Mutating a nanobody against SepF

The target was the archaeal cell division protein SepF.

Target sequence: MEKQQEKTIYLKAYPIRSYDDVKRIKDDVSSGNIVIIRFTPLVKKSLDELSKSVDELYKFVMALGGDIARLGEDRIVITPPGIKIYRESGLKY

Starting nanobody, numbered sequentially along the chain: QVQLVESGGGSVQAGGSLRLSCAASGNSFSKLVVGWFRQGPGKEREGVASIRISSGSTYYTDSVKGRFTISQDNAKNTIYLQMNSLKPEDTAMYFCAGSILGPSARLYPDFAQYWGRGTQVTVSS

Predicted starting complex, target first:
Amino acid sequence: MEKQQEKTIYLKAYPIRSYDDVKRIKDDVSSGNIVIIRFTPLVKKSLDELSKSVDELYKFVMALGGDIARLGEDRIVITPPGIKIYRESGLKY
Amino acid sequence: QVQLVESGGGSVQAGGSLRLSCAASGNSFSKLVVGWFRQGPGKEREGVASIRISSGSTYYTDSVKGRFTISQDNAKNTIYLQMNSLKPEDTAMYFCAGSILGPSARLYPDFAQYWGRGTQVTVSS
């Protein structure tokens, strides 16, 4: 009888410093984890790289069936399938 | 902190034109992607057009390409949406929105940081 291992869902928080970090983010979310990225370093480095990274992450998450949204001033939260980001109805104008 | 104020909405017959304005106040205007979303009766909010202020790069949704033109006046911290050849399907509340996030010129609704109150556009047959 094989040993059963309880699956842990991690909330992983780290900066995005370049477009190359997008692969790690995708891997973490595909593995069933919640990822929070701080994008301030990339804003200072290259708006083009940030825009490319966010566009790719948005398309990836939509295809995966997860969720993605801005969190505060300088962070983005990305979730795997089955975990939705709750949005208050009065926040959409 | 940025505040956005739309103007220029109204009623027009199909085939007509309107120009929407979105005036921005506060700092950070030059770092924004700014544009319009619209929400028609019984429909979900959709992106229409946007512009990255720093580069002038633009995005248009397919249904408005060739009819709508987004532009900027940096001296007035204002963007404009020229809407030509209007159709009844363009009837909606139009909201100005802005963010530092997003692709070069495309603004996604979940990344918008600032929203205007909206201006109504009604296109009759």
């Amino acid at each position: 009888m094989e040993k059963q291992q309880e699956k842990t869902i991690y909330l992983k928080a780290y900066p995005i410093r370049s477009y190359d970090d997008v692969k790690r983010i995708k891997d973490d979310v595909s593995s069933g984890n919640i990822v929070i990225i701080r994008f301030t370093p990339l804003v200072k480095k290259s708006l083009d790289e940030l825009s490319k990274s966010v566009d790719e992450l948005y398309k990836f998450v939509m295809a995966l069936g997860g969720d993605i949204a801005r969190l505060g001033e300088d962070r983005i939260v990305i979730t795997p399938p089955g975990i939705k980001i709750y949005r208050e109805s009065g926040l959409k104008y | 902190q940025v505040q956005l104020v739309e103007s220029g909405g109204g009623s027009v017959q199909a085939g007509g034109s309107l120009r929407l304005s979105c005036a921005a106040s506060g700092n950070s205007f030059s770092k924004l992607v700014v544009g319009w979303f619209r929400q028609g009766p019984g429909k979900e909010r959709e992106g229409v057009a946007s512009i990255r202020i720093s580069s002038g790069s633009t995005y248009y949704t397919d249904s408005v390409k060739g009819r709508f033109t987004i532009s900027q006046d940096n001296a007035k911290n204002t963007i404009y949406l020229q809407m030509n050849s209007l159709k009844p399907e363009d009837t909606a509340m139009y909201f100005c929105a802005g963010s530092i996030l997003g692709p070069s010129a495309r603004l996604y609704p979940d990344f918008a940081q600032y929203w205007g109150r909206g201006t109504q556009v009604t296109v009759s047959s």

All structures and binding outcomes here were predicted from computed models of the complex, and none was measured.

The first variant carried Phe111Leu, in the binder's CDR3 loop. The starting design had no reliable placement on SepF, so no contacts could be assigned to Phe111. The variant showed essentially unchanged predicted binding. It could not be placed either, leaving no contacts to interpret, and the starting design remained the running best.

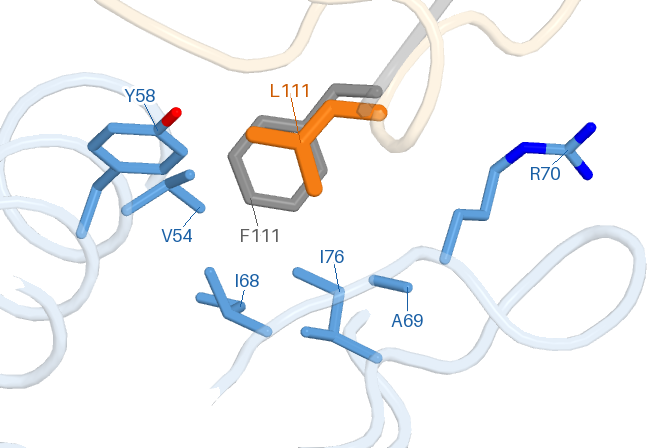
Phe111Leu, with the old side chain in gray, the new one in orange, and target residues including Val54, Tyr58 and Ile68 in blue. Each close-up shows one of several predicted models, with close polar atoms joined by dashes; the text goes by what most predictions agree on, which may be fewer bonds.

Phe111Val put a smaller, branched side chain at the same position. Introduced into the running best, it produced a loss in predicted binding and was discarded. The complex was still undefined, although valine may have offered too little hydrophobic reach compared with leucine or phenylalanine.

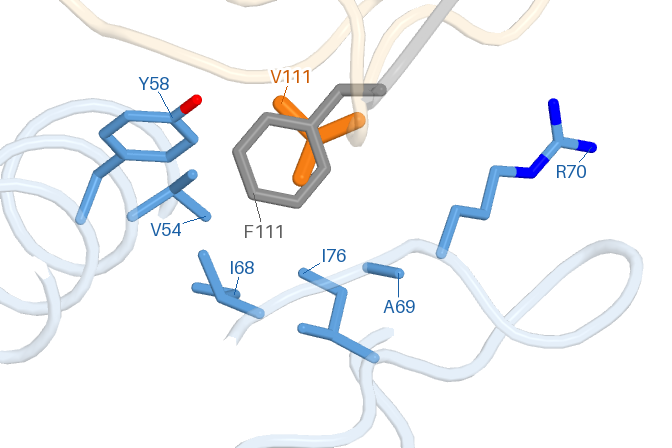
Phe111Val, with target residues including Val54, Tyr58 and Ile68.

Pro103Val replaced a CDR3 proline whose contacts were likewise unknown. In the models, this mutant looked like a large improvement. The binder now took a definite position, with Val103 against Asp55 and Tyr58 on a target helix. Removing the proline ring may have let the loop adopt a shape suited to that helix while keeping a nonpolar side chain. The variant became the running best.

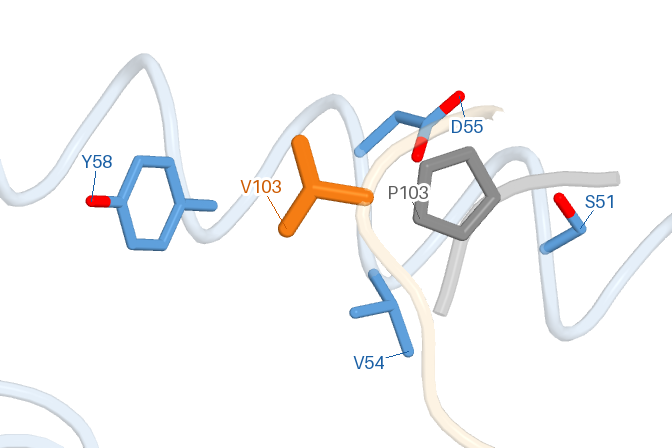
Pro103Val, with target residues Ser51, Val54, Asp55 and Tyr58.

Ser104Leu altered the next residue, whose backbone formed a hydrogen bond to target Asp55. The mutation was predicted to make the nanobody bind far worse. The complex lost its defined arrangement, perhaps because a hydrophobic side chain was poorly suited to the surroundings of an acidic residue. Serine was retained.

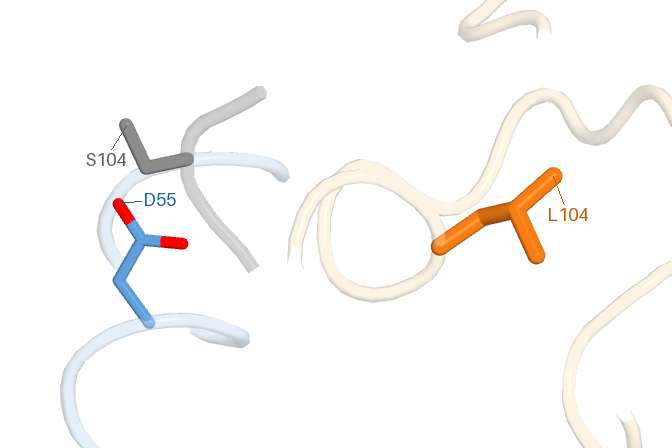
Ser104Leu laid onto the earlier design's pose, with target Asp55.

Tyr108Pro changed a CDR3 tyrosine that lay against target Tyr58 and formed a hydrogen bond with it. When it was introduced, the predicted complex was tighter. Pro108 only grazed Tyr58, and contacts from binder Leu101 to target Leu50 and from binder Val103 to target Asp55 disappeared. However, the backbone of binder Phe111 gained a hydrogen bond to Arg70 on a target strand. Proline may have stiffened the loop in a shape that met this strand better. The mutation joined Pro103Val in the running best.

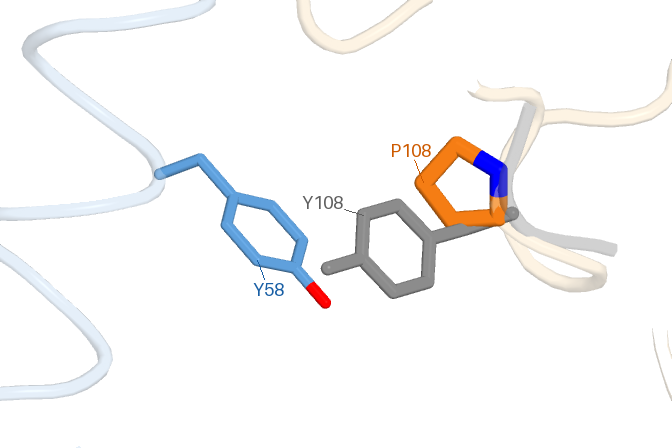
Tyr108Pro, with target Tyr58.

Asp110Lys reversed a charge in CDR3. The aspartate rested on target Ala69, shared a backbone-to-backbone hydrogen bond with Arg70 and formed a salt bridge with Arg87. The variant showed greatly reduced predicted binding and was rejected. No dependable complex emerged, probably because lysine turned attraction to Arg87 into repulsion.

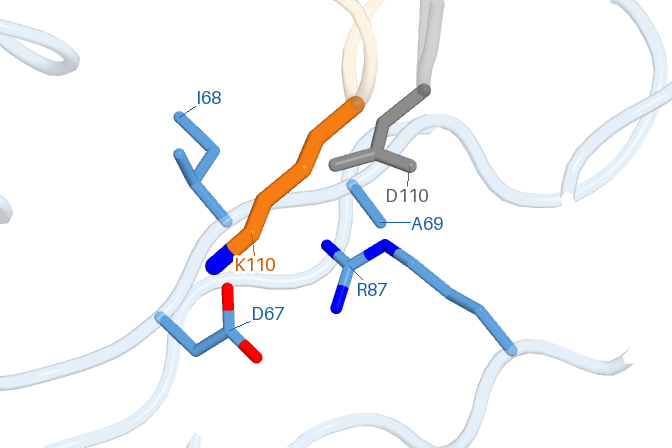
Asp110Lys, with target residues Asp67, Ile68, Ala69 and Arg87.

Ala112Gln lengthened a CDR3 residue whose backbone was hydrogen-bonded to target Arg70. The variant showed much poorer computed binding. That bond survived, and new contacts arose from binder Arg52 to target Leu47 and Ser51 and from binder Ile100 to target Val43. Yet binder Val103 left target Tyr58, and binder Ser104 and Phe111 lost their backbone hydrogen bonds. The larger side chain apparently shifted the loop away from more valuable contacts, and alanine stayed.

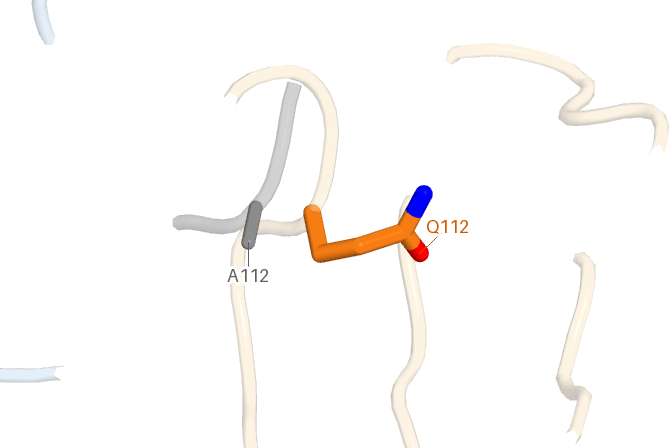
Ala112Gln, with no target residue close enough to be drawn.

Pro108Thr replaced the recently added proline, which made only light contact with target Tyr58. In the running best, it produced a large loss in predicted binding, and the binder could no longer be placed reliably. Threonine presumably supplied neither the rigidity of proline nor the aromatic packing of tyrosine. Proline was kept.

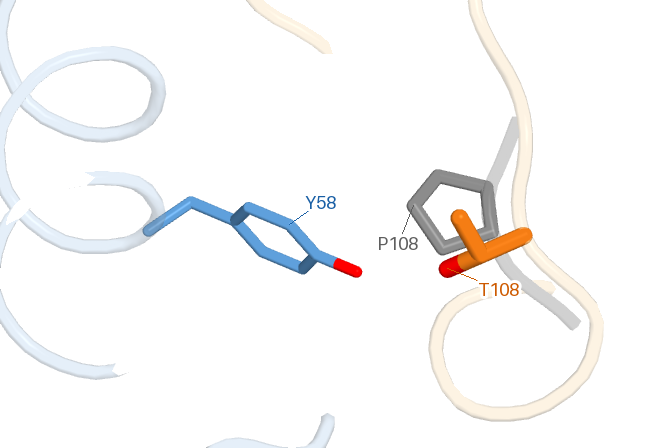
Pro108Thr laid onto the earlier design's pose, with target Tyr58.

Leu101Phe enlarged a CDR3 residue nestled against target Phe39, Arg70 and Ile76. The modelled mutant looked like a large step backward and was dropped. The ring still reached Phe39 and Ile76 but not Arg70, which also lost its hydrogen bond to the backbone of binder Phe111. A rigid ring may have fitted this site less well than leucine, disturbing the loop along the strand.

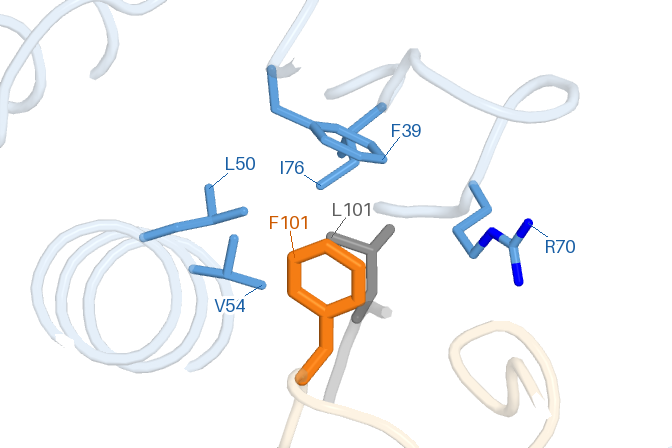
Leu101Phe, with target residues including Phe39, Arg70 and Ile76.

Gly102Gln added a side chain where CDR3 just brushed target Val54 and Asp55. It made the nanobody bind worse in the prediction. Gln102 met target Ser51, binder Arg52 formed a salt bridge with target Asp48, binder Leu101 reached target Leu50, and binder Ser104 gained a hydrogen bond to target Asp55. These gains did not explain the decline, which may have reflected a need for glycine's small size or backbone freedom. Glycine remained.

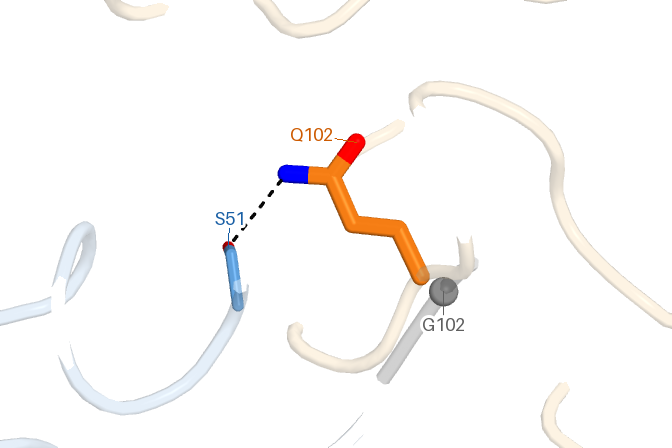
Gly102Gln, with target Ser51.

Arg52Lys exchanged one basic residue for another in CDR2, where arginine made marginal contact with target Ser51. With lysine in place, the predicted complex was much weaker. Lys52 only skimmed target Asp48 and Ser51. Binder Leu101 gained contact with target Leu50, but binder Ser104 and Phe111 lost their backbone hydrogen bonds. Arginine, which was retained, may have helped indirectly to position CDR3.

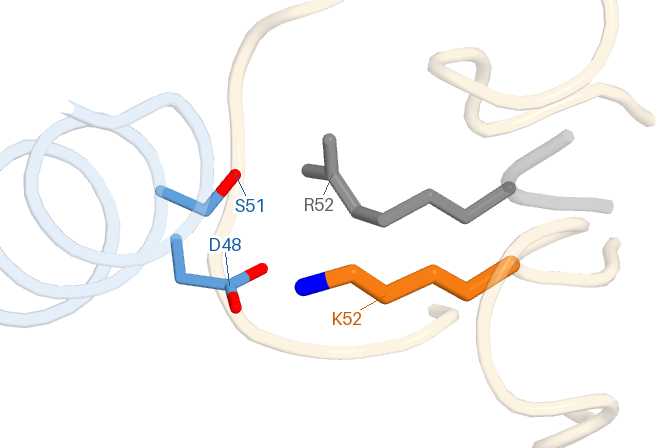
Arg52Lys, with target residues Asp48 and Ser51.

Gly102Trp returned to the glycine lying lightly against target Val54 and Asp55. The variant showed sharply reduced predicted binding and was set aside. It had no settled position on the target. Together with the milder loss from glutamine, this suggested that bulk was poorly tolerated where the loop passed the helix.

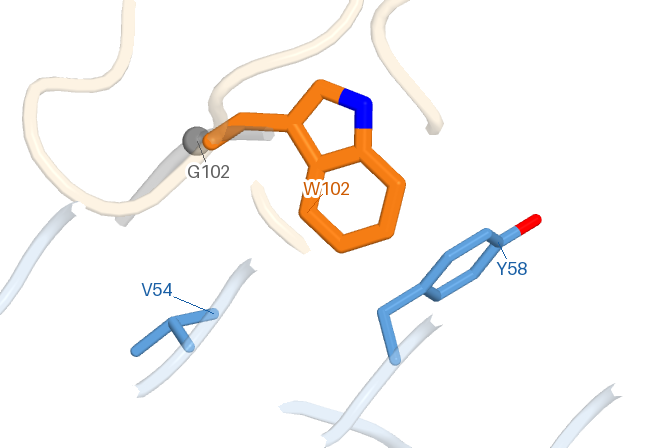
Gly102Trp, with target residues Val54 and Tyr58.

Ile100Trp enlarged a CDR3 residue that scarcely reached target Phe39, Val43 and Leu50. The variant showed poorer binding in the models. Tryptophan did pack against Phe39 and Val43, so the contacts gave no clear reason for the loss. Isoleucine was kept.

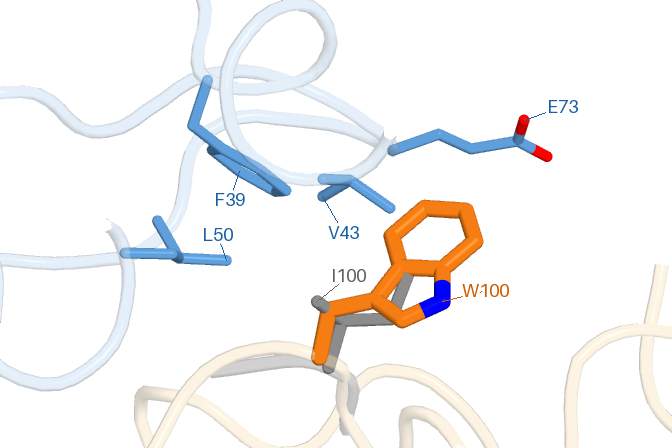
Ile100Trp, with target residues Phe39, Val43, Leu50 and Glu73.

Phe111Tyr added a hydroxyl group to a ring that, in the running best, sat among target Val54, Tyr58, Ile68 and Ala69 while the residue's backbone bonded to Arg70. The mutation produced a large loss in predicted binding and left the complex undefined. A polar group was probably costly to bury in this largely hydrophobic site, and phenylalanine stayed.

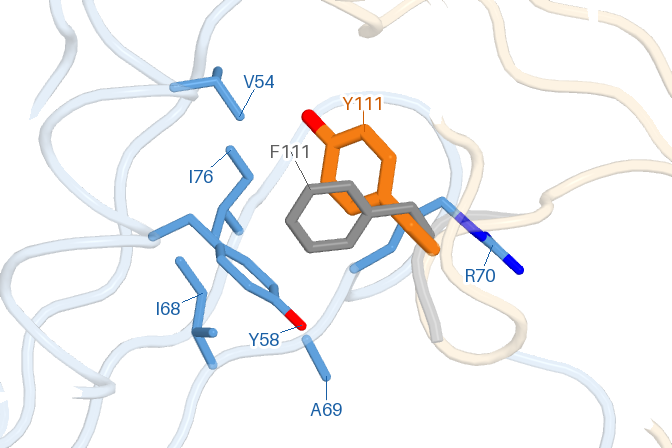
Phe111Tyr laid onto the earlier design's pose, with target residues including Val54, Tyr58, Ile68 and Ala69.

Phe111Asn replaced the same ring, lodged between the target's helix and strand, with a small amide. By prediction, the mutant looked like a major setback, and it too was discarded. No reliable placement was found. Asparagine presumably gave up the hydrophobic packing, consistent with a preference for a large nonpolar residue here.

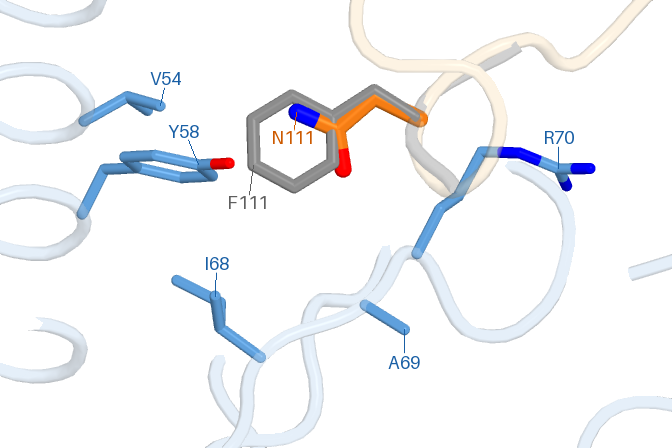
Phe111Asn, with target residues Val54, Tyr58, Ile68, Ala69 and Arg70.

Ser104Lys revisited the serine whose backbone bonded to target Asp55. The mutation was predicted to make the nanobody bind better. Lys104 preserved the backbone bond, and binder Arg52 gained a hydrogen bond to target Ser51. A positive charge may have suited the neighborhood of Asp55 where leucine had not, although no salt bridge appeared. The variant became the running best.

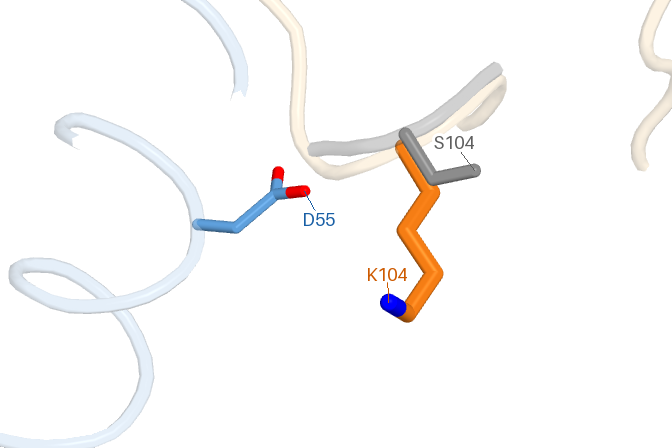
Ser104Lys, with target Asp55.

Pro109Leu changed a CDR3 proline in faint contact with the target loop residues Leu91, Lys92 and Tyr93. When it was introduced, the predicted strength of the complex was about the same. Leucine made no consistent contact with the target, suggesting that the proline's contacts had contributed little. The mutation was not carried forward.

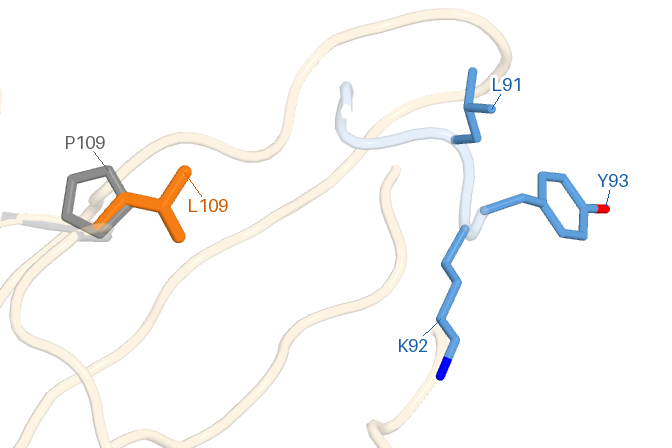
Pro109Leu, with target residues Leu91, Lys92 and Tyr93.

Ser99Trp placed a bulky ring near the start of CDR3, where serine had no persistent contact with the target. The variant showed greatly reduced predicted binding and was rejected. With no well-defined complex the cause was uncertain, but tryptophan may have crowded the loop out of its binding shape.

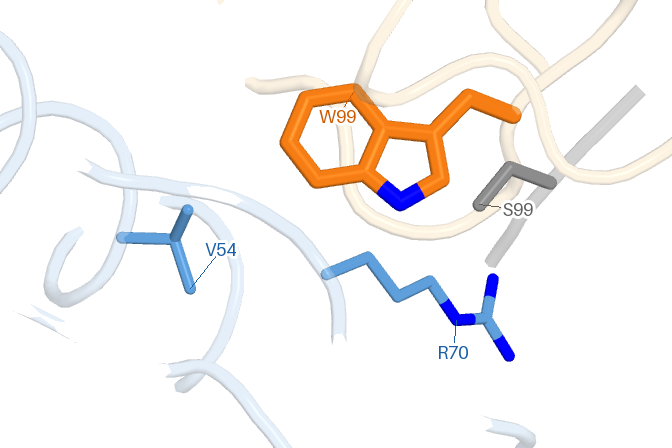
Ser99Trp, with target residues Val54 and Arg70.

The best design overall was Pro103Val/Ser104Lys/Tyr108Pro. It had a confidently modelled interface and was predicted to bind far better than the starting nanobody.

Final sequence: QVQLVESGGGSVQAGGSLRLSCAASGNSFSKLVVGWFRQGPGKEREGVASIRISSGSTYYTDSVKGRFTISQDNAKNTIYLQMNSLKPEDTAMYFCAGSILGVKARLPPDFAQYWGRGTQVTVSS

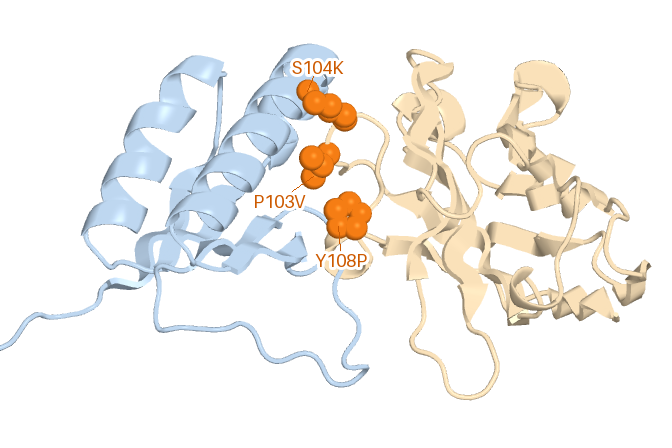
The whole final complex, with SepF in pale blue, the binder in pale orange and the side chains of Val103, Lys104 and Pro108 as orange spheres.

The predictions favored a binder whose CDR3 spanned a helix and a strand of SepF. Its hydrophobic contacts came from a leucine at 101 against target Phe39 and Ile76, a valine at 103 against target Tyr58, and a phenylalanine at 111 among target Val54, Tyr58, Ile68 and Ala69. An aspartate at 110 paired with target Arg87, and lysine was preferred at 104, beside target Asp55. Backbone hydrogen bonds tied binder position 104 to Asp55 and positions 110 to 112 to Arg70. Proline at 108 and arginine at 52 appeared to support this arrangement. Binder Lys31, Arg45, Arg106 and Gln113 also touched the target, but their importance was not tested.

The predictions disfavored added bulk at binder positions 99 to 102 and 112, polar or small residues at 111, a positive charge at 110, proline at 103, leucine at 104, threonine at 108 and lysine at 52. Extra contacts alone did not ensure better predicted binding, and the favored side chains were those that seemed to hold the CDR3 backbone in place against target Asp55 and Arg70.